User: The target is GTP-dependent dephospho-CoA kinase from Thermofilum pendens.

Target sequence: MSSSPAARRELSYSWGYLFFDEPPLSVEKAWRLVQSSRFGKTLILVGDVVSKSFRERGLGDFFIVDGHTRRNLKVEDLPGKAEAFTCKNRPGEISRECYELLRNLLTSAIGRGKKIVVYVEGEEDLLSLVALLYCPLNDSWVIYGNFRGYLEVIPCTSFFRSVAENLLVKHFEKD

Starting minibinder sequence: MRITPNGRLSLLALNAFIFVFQPLDDEERRKAKRFLQAARREVDESGIESETVRHVAELLDYILAAIDSPARMTPAYKAEALRRFLKKLQ

Here is the predicted structure of the unmutated complex.
Amino acid sequence: MSSSPAARRELSYSWGYLFFDEPPLSVEKAWRLVQSSRFGKTLILVGDVVSKSFRERGLGDFFIVDGHTRRNLKVEDLPGKAEAFTCKNRPGEISRECYELLRNLLTSAIGRGKKIVVYVEGEEDLLSLVALLYCPLNDSWVIYGNFRGYLEVIPCTSFFRSVAENLLVKHFEKD
Amino acid sequence: MRITPNGRLSLLALNAFIFVFQPLDDEERRKAKRFLQAARREVDESGIESETVRHVAELLDYILAAIDSPARMTPAYKAEALRRFLKKLQ
């Protein structure tokens, strides 16, 4: 049985990428990778450093940052009348508030020509998993900094969605 | 919902695995090795004894054995690394 065109493309480009360089070189390399792919080019950025680095190059479509960066990533400084939202998320947590907000925005609002900023009161790092659950498949990329500060670039594919789903089912506990 | 300590180590393994199929030049291979060694130390320093931790440690050790040797990082080696990663997810 032949696989679907999307499935074949996913198998060809399903792996993530790690960039070791300091910005802006890491951002430039990541953008070249995205541009060379057959996938759509929507960028979902998680974290303050990543978001600032990409914004300084005019890149990024959906920004998930902690609330302390409002001075560094103001919604009015983004082109196209970007929209801002907030949610609370304690360290080590994926809160219902942030989960539902991201689900709604990623499934209903992203990719419609306006940039979106989510200001997280607390920690935003685990919300990359929620982004993988709801990102536009084969049309977007989830990008964040790892524990050593290196840039991780993940294509939004069904494989990585399955990985994120597995992690949430097996390794999170409800309060 | 809250992440468990095993979950933190599982995320570490994901972050360490993500680039295993990426072509790397000599300098990038050295940085990748140091990154993987740091991840491996976090596993040791966790003090957690579980099947999850054993799988993460085993995967990291497997990748580390070949990461700075392009001759050893063959398609078969990478396929086995993927198999080990997928086993961890189960």

Expert: All structures and outcomes here are a model's predictions, plausible but unverified by measurement.

User: The binder's Phe19, in helix 1, rests against target Leu18. Does F19L sacrifice binding strength?

Expert: No, predicted strength improves, and this mutant becomes the running best. Leu19 keeps target Leu18 and also reaches Phe20. Fuller coverage of that hydrophobic patch may help, though contacts shift elsewhere too.

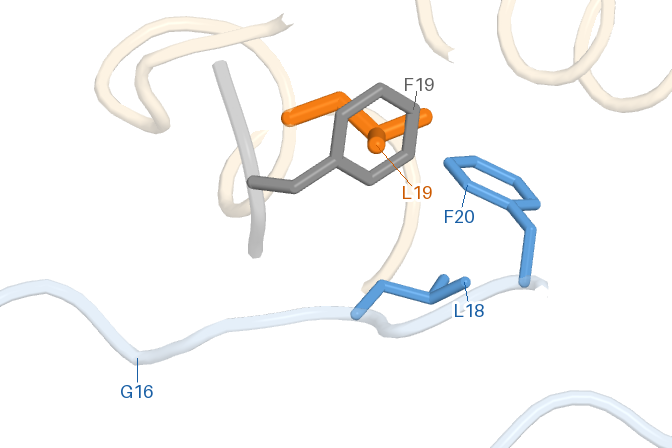
F19L, with the old side chain gray, the new one orange, and target Gly16, Leu18 and Phe20 blue. Each close-up shows one of several predicted models, with close polar atoms joined by dashes; only those that persist from model to model count as bonds in the text.

User: Lys88, in binder helix 4, only grazes target Lys170 and His171. Is this a worse binder after K88I than the running best is?

Expert: No, it is predicted to bind better, and the swap is kept. The backbone of Ile88 hydrogen-bonds to target His171, but the benefit may come from removing a positive charge near the target's Lys170.

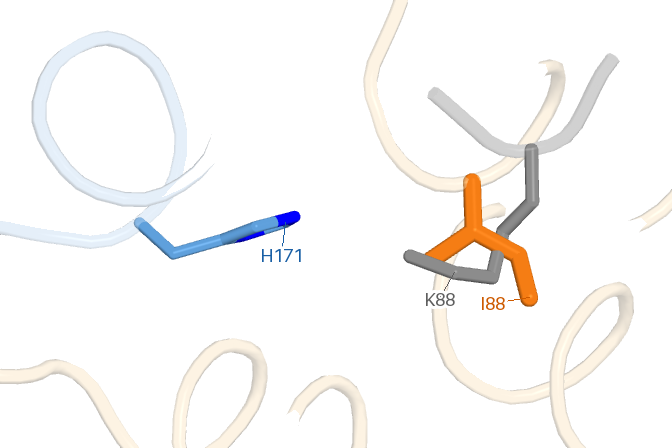
K88I beside target His171.

User: The binder's last residue, Gln90, hydrogen-bonds through its backbone to target Lys170. So if I introduce Q90N, does binding go down?

Expert: No, predicted binding holds steady, and Gln90 stays. Asn90 makes the same backbone bond, which probably depends little on side-chain length.

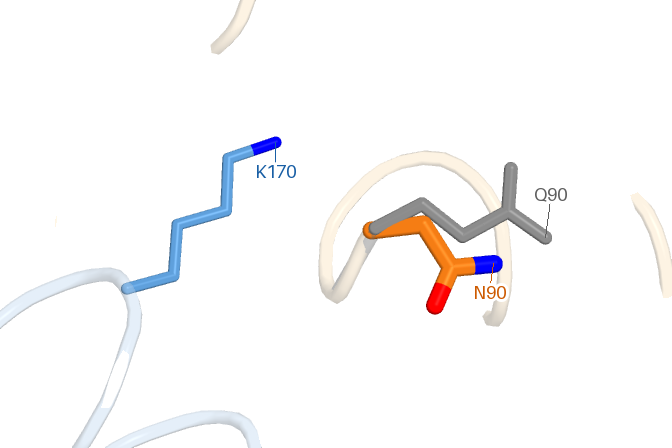
Q90N beside target Lys170.

User: Glu28, in binder helix 2, forms a salt bridge with target Lys29. Say what E28L does to the interaction.

Expert: Nothing notable; the modelled interaction holds, and Glu28 stays. Leu28 gives up the bridge and lies against target Tyr17 and Phe20, apparently an even trade of charge pairing for hydrophobic contact.

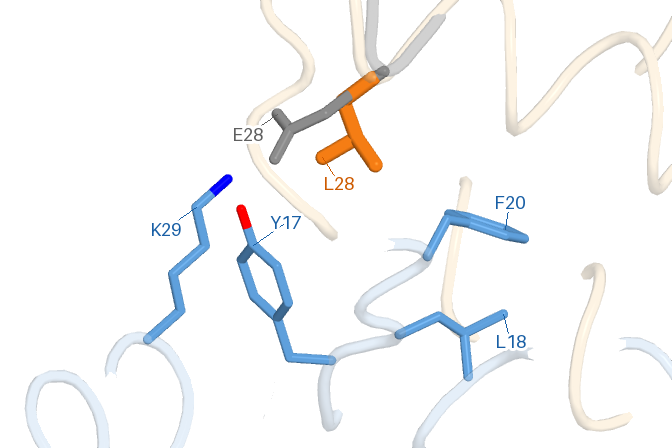
E28L with target Tyr17, Leu18, Phe20 and Lys29.

User: Leu89, in binder helix 4, sits against target Val163, Asn166 and Leu167. True or false: with L89Y, the binder no longer binds as well as the running best.

Expert: True, it is predicted to bind slightly less well, so Leu89 stays. Tyr89 keeps target Leu167 but trades the other two for His171. The hydrogen bonds from binder Ser10 to target His171 and from binder Gln90 to target Lys170 disappear. The ring may be too bulky for leucine's seat on this target helix.

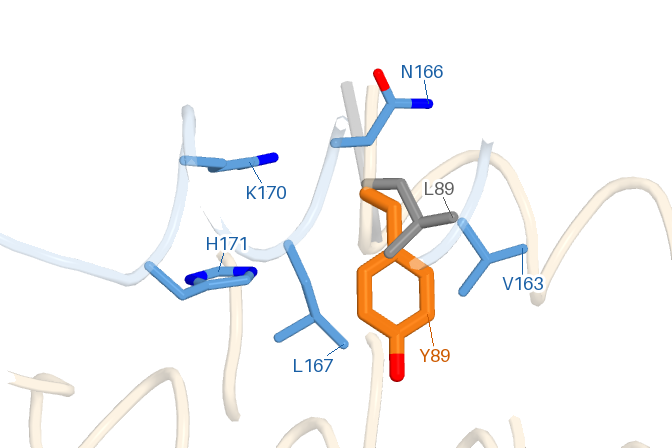
L89Y with target Val163, Asn166, Leu167, Lys170 and His171.

User: Binder Ile88 has that backbone bond to target His171. Classify the I88T mutant as affinity-enhancing, affinity-reducing, or neutral.

Expert: Neutral, by prediction, so Ile88 remains. Thr88 only brushes target His171, suggesting that losing lysine matters more here than gaining isoleucine or its backbone bond.

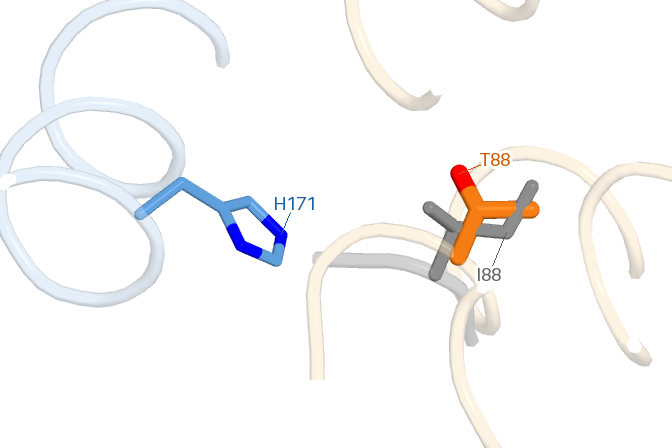
I88T beside target His171.

User: Ile3, in the binder's opening loop, touches target Gly92, Leu126 and Phe172, and pairs backbones with Gly92. Does I3V sacrifice binding strength?

Expert: No, computed strength is preserved, and Ile3 stays. Val3 retains all those contacts, so the smaller branched side chain seems sufficient.

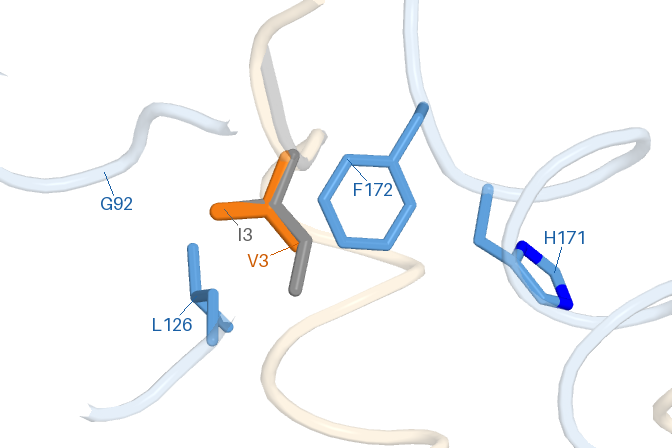
I3V with target Gly92, Leu126, His171 and Phe172.

User: Ile18, in binder helix 1, meets target Gly16, Tyr17, Leu18, Glu152 and Ile154. Is the I18W mutant a worse binder than the running best?

Expert: No, it is expected to bind about the same, and Ile18 stays. Trp18 loses target Leu18, reaches Phe160 and hydrogen-bonds to Glu152. The site appears to accommodate the ring, with gains and losses cancelling.

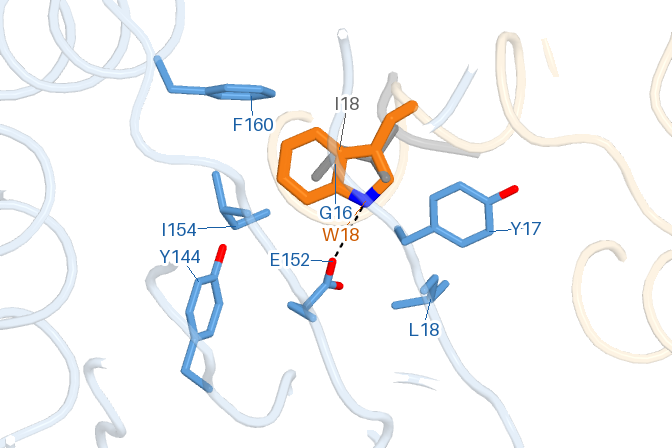
I18W with target Gly16, Tyr17, Leu18, Glu152, Ile154 and Phe160.

User: Pro23, in a binder loop, leans on target Tyr17. If I introduce P23R, does binding go down?

Expert: No, it holds steady in the model, and Pro23 stays. Arg23 finds no lasting partner on the target, so the proline's contact probably contributes little.

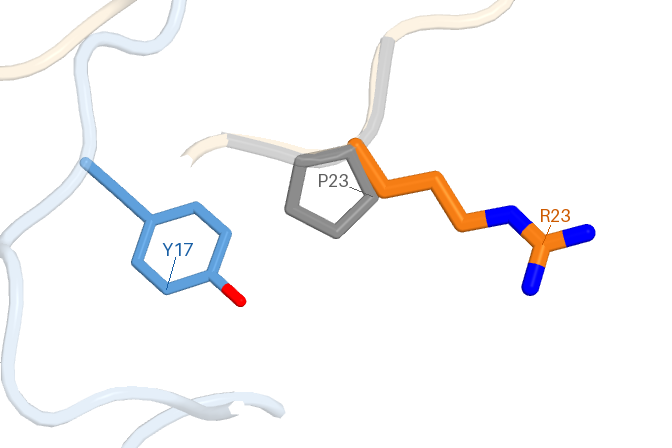
P23R beside target Tyr17.

User: Lys31, in binder helix 2, lies against target Phe20. Say what K31A does to the interaction.

Expert: Nothing notable is predicted, and Lys31 stays. Ala31 still touches target Phe20, suggesting that this contact needs neither length nor charge.

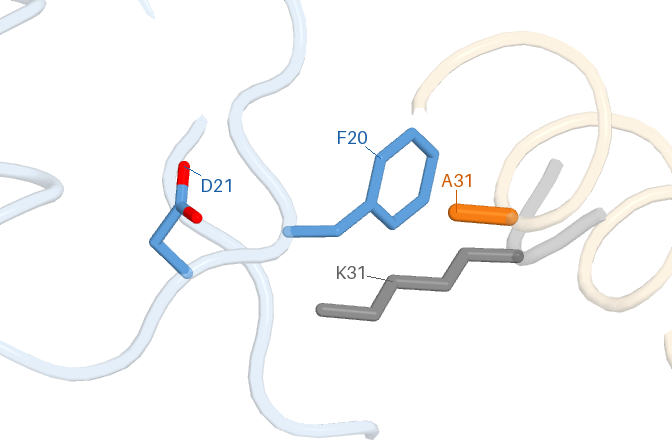
K31A with target Phe20 and Asp21.

User: Asn15, in binder helix 1, touches and hydrogen-bonds to target Tyr150. True or false: with N15A, the binder no longer binds as well as the running best.

Expert: False; it is predicted to bind slightly better and becomes the running best. Ala15 loses the bond and only skims target Leu18 and Glu152, so the contacts don't explain the gain. Possibly the amide's bond does not repay the cost of shedding water, or alanine steadies the helix.

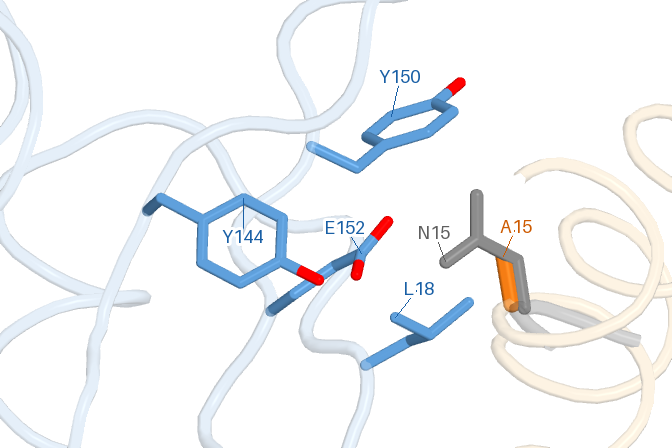
N15A with target Leu18, Tyr144, Tyr150 and Glu152.

User: Binder Leu19 touches target Leu18 and Phe20. Classify the reversal, L19F, as affinity-enhancing, affinity-reducing, or neutral.

Expert: Neutral in the prediction, and Leu19 stays. In this background Phe19 reaches both target residues, so covering the patch may matter more than which side chain does it.

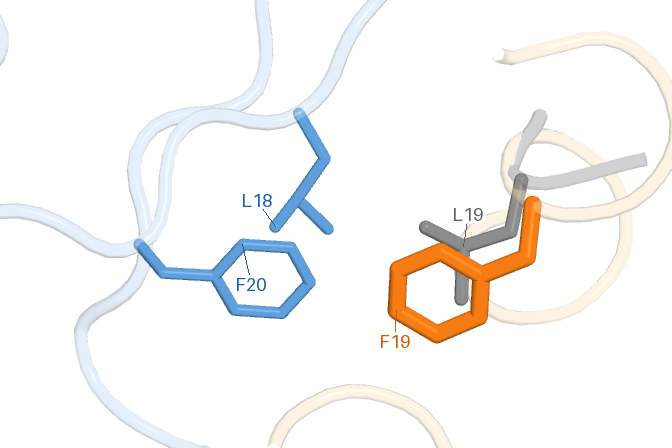
L19F with target Leu18 and Phe20.

User: Binder Met1 pairs backbones with target Ile94 and touches Leu168 and Phe172. Does M1W sacrifice binding strength?

Expert: No, predicted strength is preserved, and Met1 stays. Trp1 spreads over target Ile94, Tyr99, Phe172 and Lys174. The backbone bond survives and may count for more than side-chain size.

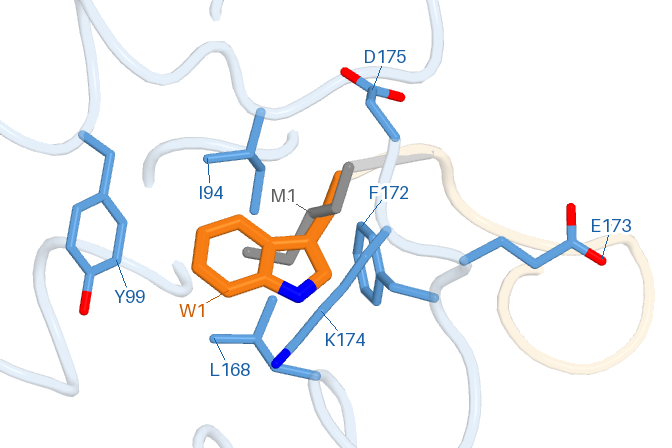
M1W with target Ile94, Tyr99, Leu168, Phe172 and Lys174.

User: Binder Lys31 still rests on target Phe20. With Ala15 now in the binder, does K31A make it worse than the running best?

Expert: No, modelled binding is again about the same, and Lys31 stays. Ala31 keeps the contact with target Phe20, so the lysine seems dispensable in both backgrounds.

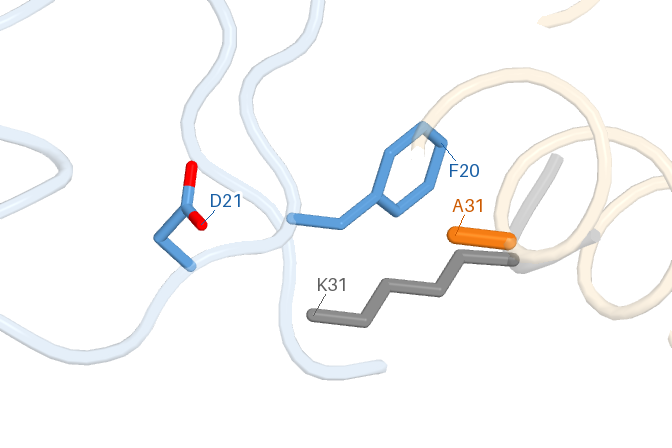
K31A beside target Phe20 and Asp21.

User: Binder Ile3 still meets target Gly92, Leu126 and Phe172. So if I introduce I3L, does binding go down?

Expert: No, it is expected to hold steady, and Ile3 stays. Leu3 packs less against target Gly92 but keeps the backbone bond to it and both hydrophobic partners. The exact branching appears unimportant.

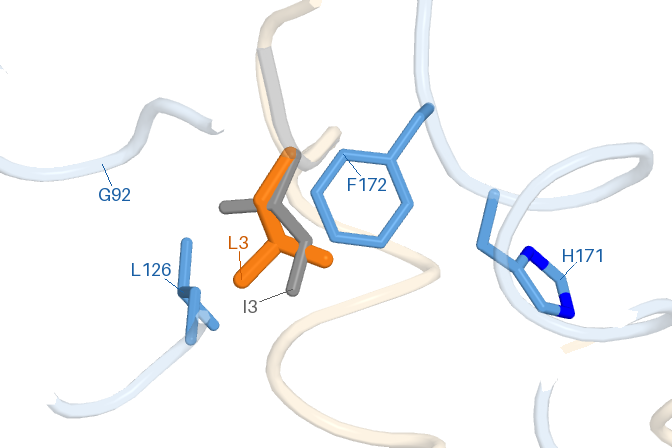
I3L with target Gly92, Leu126, His171 and Phe172.

User: Thr4, in the binder's opening loop, touches target His171, Phe172 and Glu173, and both its backbone and side chain hydrogen-bond to His171's backbone. Say what T4K does to the interaction.

Expert: The computed interaction holds, and Thr4 stays. Lys4 keeps the packing and backbone pairing, while its side chain bonds to the backbone of target Lys170 instead, plausibly an equivalent exchange.

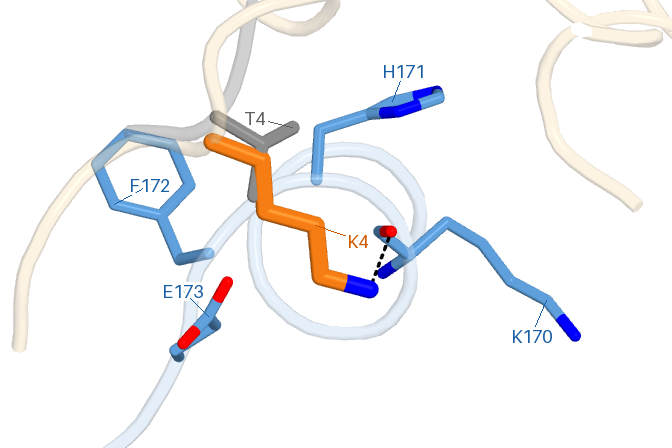
T4K with target Lys170, His171, Phe172 and Glu173.

User: Asn6, in binder helix 1, hardly reaches target His171. True or false: with N6E, the binder no longer binds as well as the running best.

Expert: False; it is predicted to bind just as well, and Asn6 stays. Glu6 also only grazes target His171, probably too peripheral for its charge to matter.

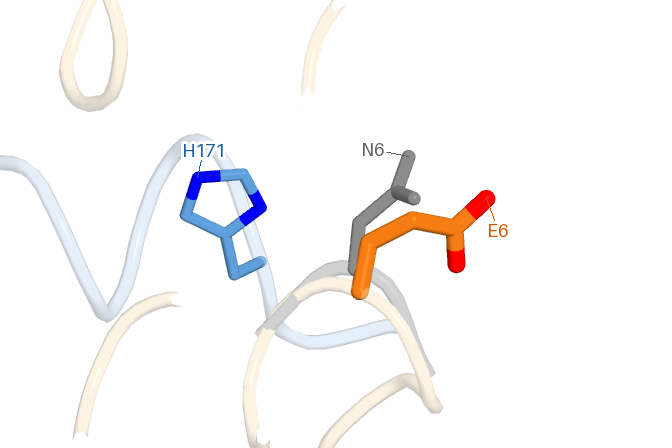
N6E beside target His171.

User: Binder Met1 still contacts target Ile94, Leu168 and Phe172. Classify the M1I mutant as affinity-enhancing, affinity-reducing, or neutral.

Expert: Neutral, as modelled, so Met1 stays. Ile1 loses target Leu168 and lies against Ile94, Phe172, Glu173 and Lys174. As with tryptophan, the retained backbone bond to Ile94 may explain the tolerance.

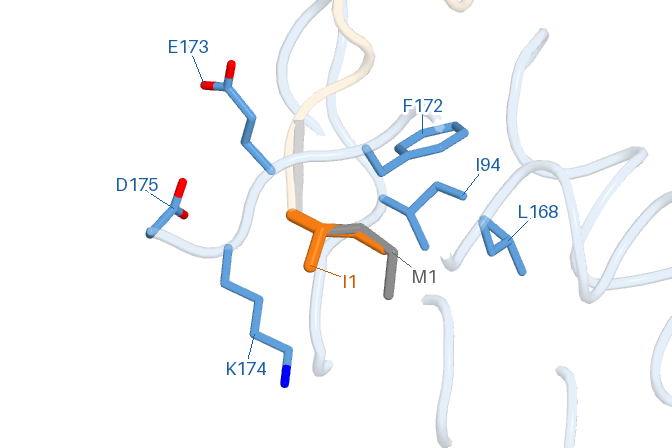
M1I with target Ile94, Leu168, Phe172, Glu173 and Lys174.

User: Which design ranks best overall?

Expert: The one carrying F19L, K88I and N15A, which is predicted to bind far better than the start, with a confidently modelled interface.

Its sequence: MRITPNGRLSLLALAAFILVFQPLDDEERRKAKRFLQAARREVDESGIESETVRHVAELLDYILAAIDSPARMTPAYKAEALRRFLKILQ

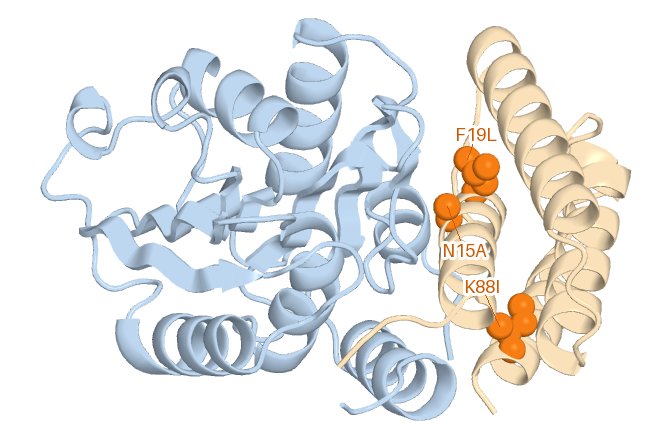
The final complex, with the target pale blue, the binder pale orange, and the side chains changed by N15A, F19L and K88I as orange spheres.

User: What does this target want from a binder?

Expert: The predictions favor an opening loop, binder positions 1 to 4, that pairs backbones with target Gly92, Ile94, His171 and Glu173. The side chains can vary: methionine, tryptophan or isoleucine at 1, a branched hydrophobic residue at 3, and threonine or lysine at 4.

They also favor a hydrophobic face on helix 1. Binder Phe17 and Phe21, neither of them varied here, meet target Trp15, while positions 18 and 19 cover target Tyr17, Leu18, Phe20 and Ile154. Alanine is slightly preferred to asparagine at binder position 15.

In helix 4, they favor leucine at 89, against target Val163 and Leu167, and an uncharged residue such as isoleucine or threonine at 88. The swaps at binder positions 6, 23, 28, 31 and 90 make little predicted difference, as does extra bulk at 1 or 18. The choices to avoid are lysine at 88, near target Lys170, and, more mildly, tyrosine at 89.